Side-chain replacements in a minibinder against a YceI-like protein

An arginine stood out on one strand of the target, a lipid/polyisoprenoid-binding YceI-like domain-containing protein. Its charged tip paired with an aspartate of the starting 74-residue minibinder, while aromatic rings of the binder lay against it. Every structure and binding outcome described here was predicted by computation, and none was measured.

Target sequence: MTALPNGLTPGTWNIDPNHSEFTFTARHAGVSKVRGNFETIAGTVQVGETLEDSSVTAEAVVDSINTRNAQRDQHLKTSDFFAADQHPKLTFTSTGIKAESGDEFALEGDLTMRGVTKRVTFDSEFNGVATDPNGNQVAGLSAEATVDRKEFGMEFSAVLGGGELLVSDKIKIALDLELTKA

Starting binder: GLEEIDSLEEFKEWFPEVELETVDELFDFVRENFEIEIVEETDEYIDYIVKGADYGNDVWGRFDKETEIFYSYN

Computed backbone of the complex, before any changes:
């Protein structure tokens, strides 16, 4: 049972989509990284009396994917990857929070992507609370995890010699969240 | 600007089925699918272009010979 980080108080804290990012990174074409984000995101952190009593839900709209390349964005929405027409959202629902050292914690939960749900653990950090110019409390939270896209049914592989993407199975998912208290 | 990607050693971890020990071997692997243009090579770095590798767009990079780290131009 772990006390809340200094400045974080019990209640409902909402993800501010204008100051938050849900990003992913993969390797592409051998020597480059593809970095993208989901521009339409939402979620809620229910902060309890302790860190362990708290919970997180989050979602992202697949059609809002942006990798700064329109052809890639369209390909990612197909059944080769996210299959957006059948699975329009990614979702995360926490199942546990474990305090580590300092403001670091493990955020465990169920990630649903392409209709497949897998338990994942995000290496997470509480980044503090501040008061914005309007008097509202704002909290910072960051988290990251590495997943294997093929475990979610994203089995597309480039065919060598065919001129298609050479893309890694591992992808890194990162959350950089700003939360406002309801 | 230049964005750090990975070292040559880290690249091998992303694609473990390919036996690569040198940047030249990595370039040969990439050349199986794409043309590489060497823009400039000095004692310190290699500037290169992987032609059309991003859905028809060229991918511009630098390899630092001392650190063995790849960078991309964004």

That arginine was target Arg27, and its binder partners were Asp6, Trp14 and Phe15. Each variant was compared with the parent sequence, meaning the best design up to that point.

With V30K+G61Q, predicted affinity increased greatly. Binder Val30, in helix 2, had only grazed target residues 29 to 31, and Gly61, in strand 4, had made no lasting contact. Lys30 now lay against target Gly30 and hydrogen-bonded to its backbone, while Gln61 bonded to the backbone of target Gly30 and Val31. Long polar side chains probably suited this stretch because its small residues left the main chain accessible. Neither replacement was tested alone, and both entered the parent sequence.

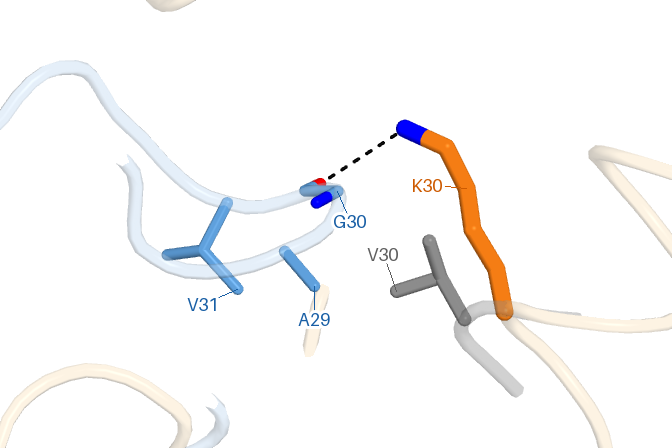
V30K beside target Ala29, Gly30 and Val31, with the old side chain gray, the new one orange and target residues blue. Each close-up shows one of several predicted models, with close polar atoms joined by dashes; only those that persist from model to model count as bonds in the text.

I5L+E32F was predicted to be severely damaging. Binder Ile5, in strand 1, had made a backbone hydrogen bond to target Arg27, and Glu32, in helix 2, had brushed target Gly161. The variant could not be placed reliably on the target, so the cause remained unclear.

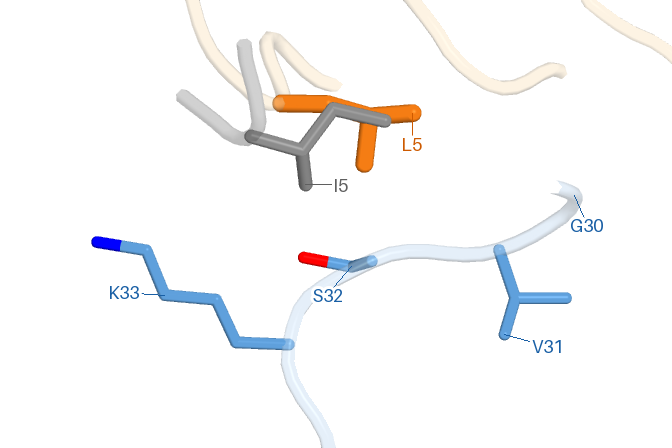
I5L near target Val31, Ser32 and Lys33.

F15W decreased predicted affinity. From the loop after helix 1, binder Phe15 had rested on target Arg27, Ala29, Val167 and Ser168. Tryptophan also reached target His28 and Leu166, but binder Lys30 lost its bond to target Gly30. The larger ring may have gained its contacts by shifting the neighboring interface.

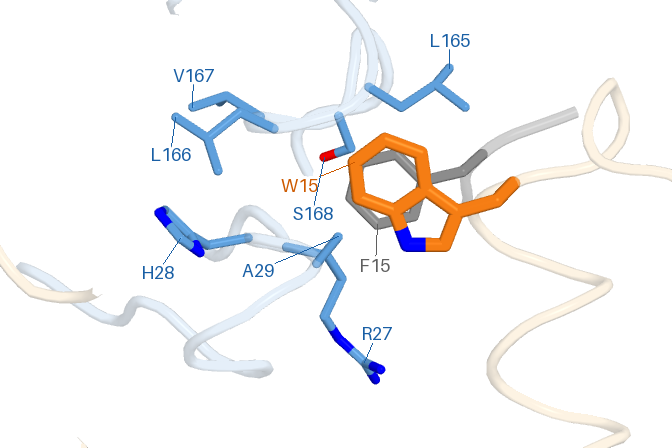
F15W among target Arg27, His28, Ala29 and Leu166.

For F15M, predicted affinity decreased sharply. Methionine touched target Leu166, Val167 and Ser168 but gave up Arg27 and Ala29, and the hydrogen bond from binder Lys30 disappeared again. A flexible chain seemed a poor substitute for the flat phenyl ring, and Phe15 stayed.

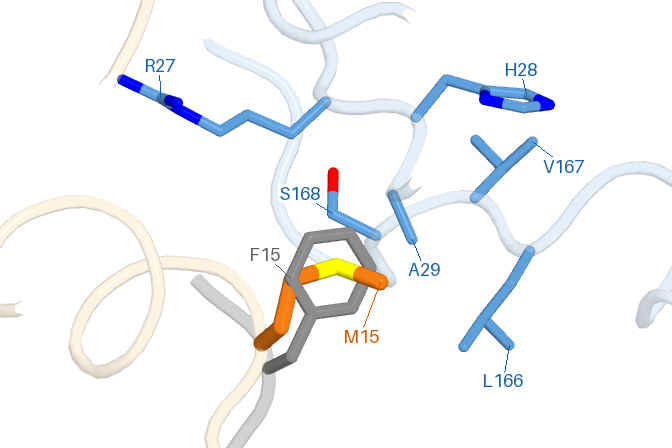
F15M with target Arg27, Ala29, Val167 and Ser168.

The pair I5V+F34L was predicted to be damaging. Binder Val5 kept the backbone bond to target Arg27 and touched target Ser32, whereas Leu34, in the loop after helix 2, largely lost the contact that Phe34 had made with target Val31. Poorer coverage of that valine was a plausible cause, although the two effects could not be separated.

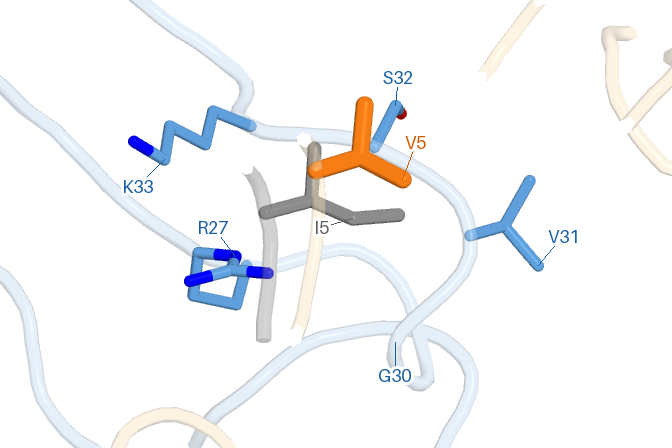
I5V beside target Arg27, Val31 and Ser32.

F34Y increased predicted affinity. The binder's ring still covered target Val31, and it now also lay against target Ala29 and hydrogen-bonded to that residue's backbone. The added hydroxyl apparently supplied a polar anchor at no cost to packing. Tyr34 was carried forward.

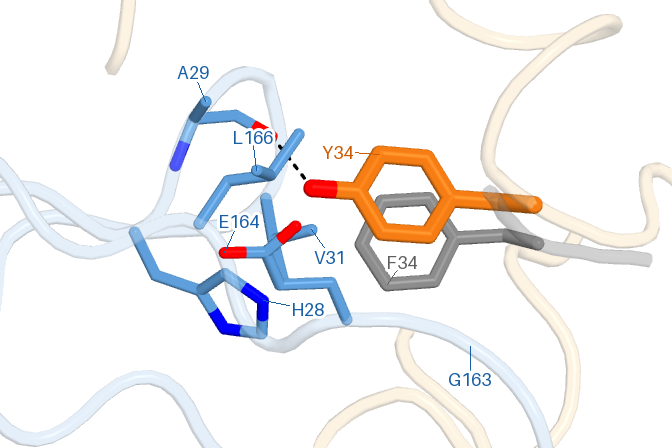
F34Y near target His28, Ala29 and Val31.

Under Y34N+D54E, predicted affinity decreased. Binder Asn34 lost target Ala29 and scarcely reached Val31. In another binder loop, Glu54 kept the salt bridge that Asp54 had made with target Arg72, while exchanging a hydrogen bond to target Asn69 for bonds to His28 and Ser32. The missing ring looked the likelier source of harm.

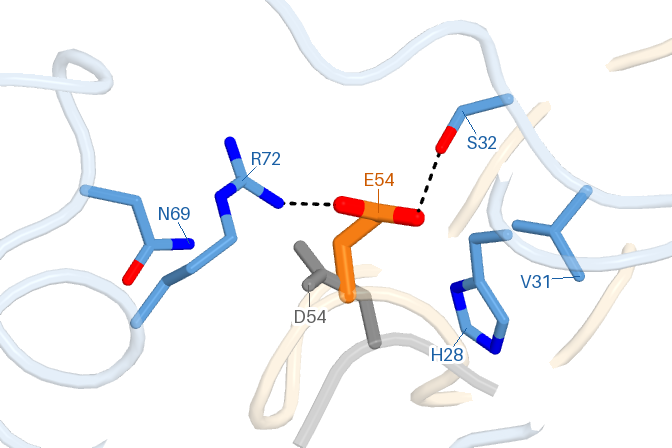
D54E among target His28, Ser32, Asn69 and Arg72.

W14I+Y48M brought a large decrease in predicted affinity. Binder Trp14, in helix 1, had spread across target residues 25 to 27, Ser168, Lys170 and Lys172, a span that isoleucine would struggle to cover. Binder Tyr48, in strand 3, had no persistent target contact but might have supported the fold. No dependable model of the complex emerged to distinguish these explanations.

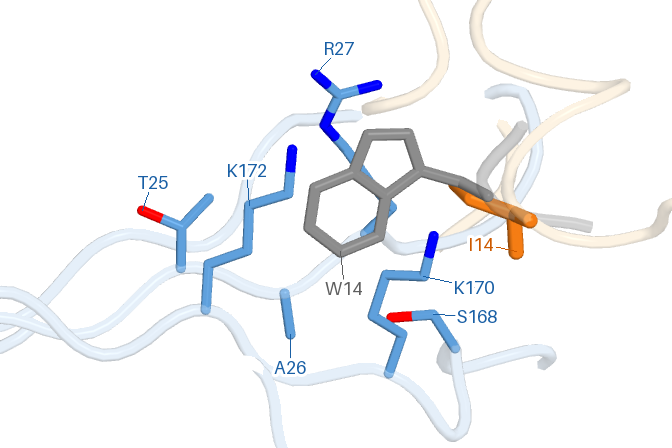
W14I, laid onto the earlier design's pose, with target Ala26, Arg27, Ser168 and Lys170.

Y34W+Y55L was predicted to be highly damaging. Binder Trp34 retained target Val31 but lost the packing and hydrogen bond at Ala29. The binder's loop residue Tyr55 had leaned on Gln71, Arg72 and His75 of a target helix and bonded to the histidine, whereas Leu55 only skimmed target Asn69 and Arg72. Each replacement removed a tyrosine that both packed and hydrogen-bonded, so either could have mattered.

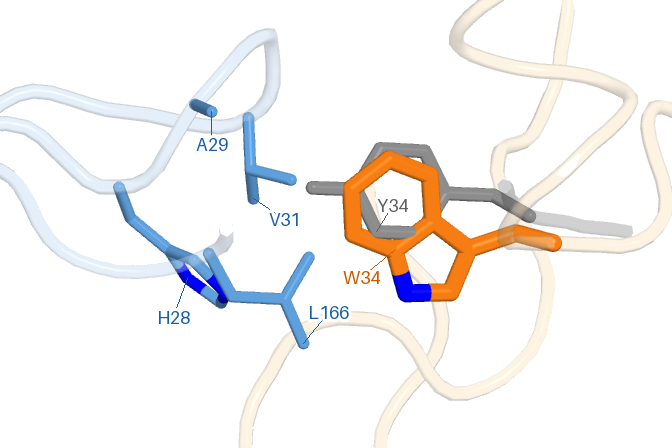
Y34W beside target Ala29, Val31 and Leu166.

With E13D+A53D, predicted affinity decreased steeply. Shortening binder Glu13, in helix 1, preserved its salt bridge to target Lys170 but broke the one to Lys172. Binder Asp53 bonded to target His28 in place of alanine's contact with Val31, and its loop neighbor Asp54 lost target Asn69. Shorter reach, a charge beside a nonpolar patch, or both may have been responsible.

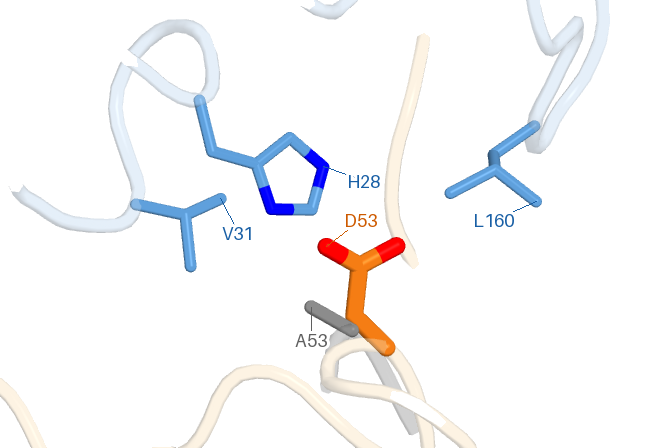
A53D near target His28, Val31 and Leu160.

The combination D6E+F15M was predicted to be very damaging. Binder Glu6, in strand 1, maintained the salt bridge to target Arg27. Met15 held target Arg27, Ala29 and Ser168 this time, but lost Val167. Since F15M had fared badly alone, it was the stronger suspect.

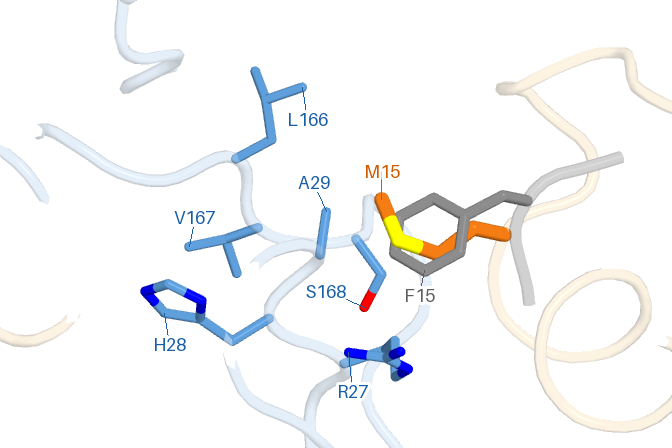
F15M among target Arg27, Ala29, Leu166 and Ser168.

F15Y greatly decreased predicted affinity. Binder Tyr15 gained hydrogen bonds to the target backbone at Arg27, Ala29, Leu166 and Ser168, while losing contact with Val167. These contacts did not readily explain the result. Together with the tryptophan and methionine variants, it suggested a site closely matched to an unsubstituted phenyl ring.

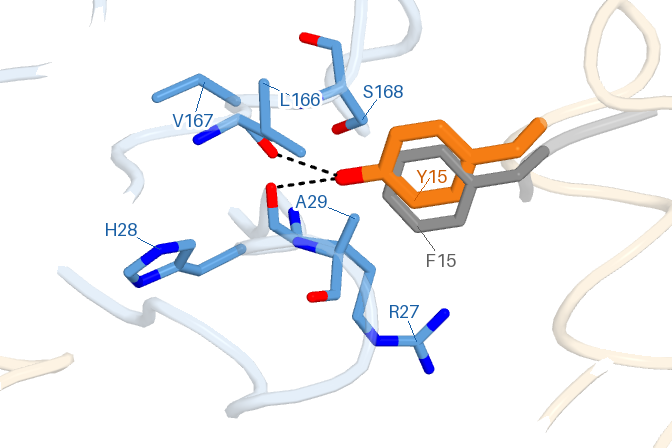
F15Y with target Arg27, Ala29, Leu166, Val167 and Ser168.

I5L+D54E was predicted to be advantageous. Binder Ile5 had rested on target Val31 in this parent sequence, and Leu5 extended the contact to Ser32. Binder Glu54 again kept target Arg72 and traded Asn69 for His28 and Ser32, probably through its longer reach. Both replacements were retained, though neither could be credited alone. Their earlier setbacks may therefore have come from their partners, E32F and Y34N.

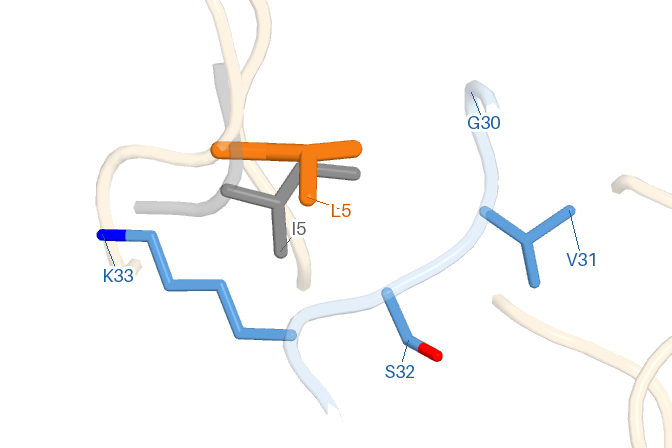
I5L beside target Gly30, Val31 and Ser32.

After F11N+E54L, predicted affinity decreased markedly. Binder Phe11, in helix 1, had touched target Ala29, but Asn11 found no stable partner. Leu54 could form neither the salt bridge to target Arg72 nor the bonds to His28 and Ser32. A nonpolar contact had been made polar and a polar one nonpolar, and either mismatch could have contributed.

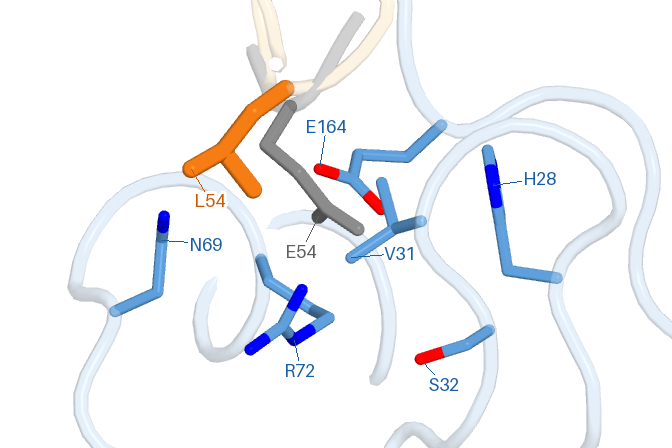
E54L among target His28, Ser32, Asn69 and Arg72.

V50R was predicted to be strongly damaging. Binder Val50, in strand 3, had only glanced off target Val31, and the variant yielded no trustworthy bound arrangement. A long, charged side chain may have disturbed the binder's own packing or crowded the interface, but there were no reliable contacts to show this.

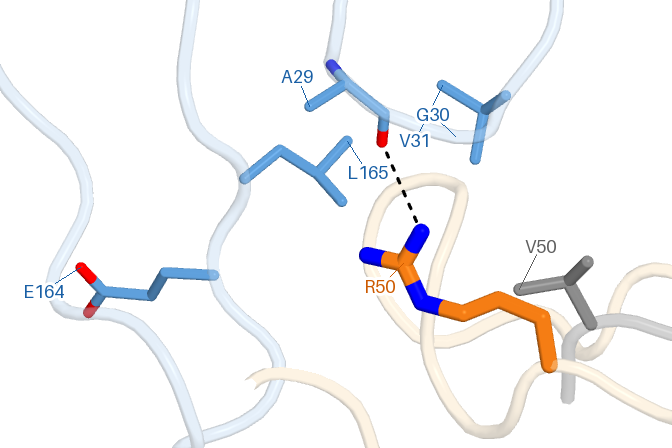
V50R near target Ala29, Gly30 and Val31.

The best design overall carried I5L+V30K+F34Y+D54E+G61Q. Its predicted affinity was far above that of the starting binder, and its interface was modelled with confidence.

Final binder: GLEELDSLEEFKEWFPEVELETVDELFDFKRENYEIEIVEETDEYIDYIVKGAEYGNDVWQRFDKETEIFYSYN

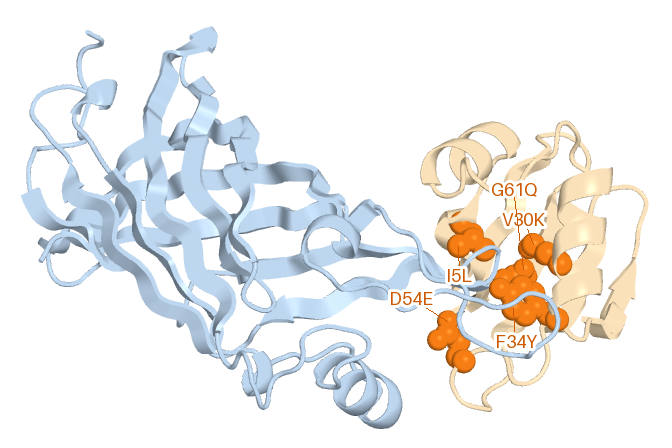
The whole final complex, with the target pale blue, the binder pale orange and side chains that differ from the start as orange spheres.

The predictions favored a binder that surrounded target residues 27 to 33. Near target Arg27 and Ser168, this meant a broad tryptophan at binder position 14 and specifically phenylalanine at 15. Binder Leu5, Phe11, Tyr34 and Ala53 gave nonpolar cover to target Ala29 and Val31, while hydrogen-bond donors at Lys30, Tyr34 and Gln61 reached the backbone of the same stretch. Among the binder's acidic residues, Asp6 and Glu10 met target Arg27, Glu13 met target Lys170, and Glu54 linked target Arg72 with His28 and Ser32. Binder Tyr55 supplied a ring and a hydrogen bond at the target helix.

The predictions disfavored tryptophan, methionine or tyrosine at binder position 15 and arginine at 50. On the less direct evidence of paired replacements, they also disfavored losing Trp14 or the tyrosines at 34 and 55, placing a charge at 53, and making 54 nonpolar.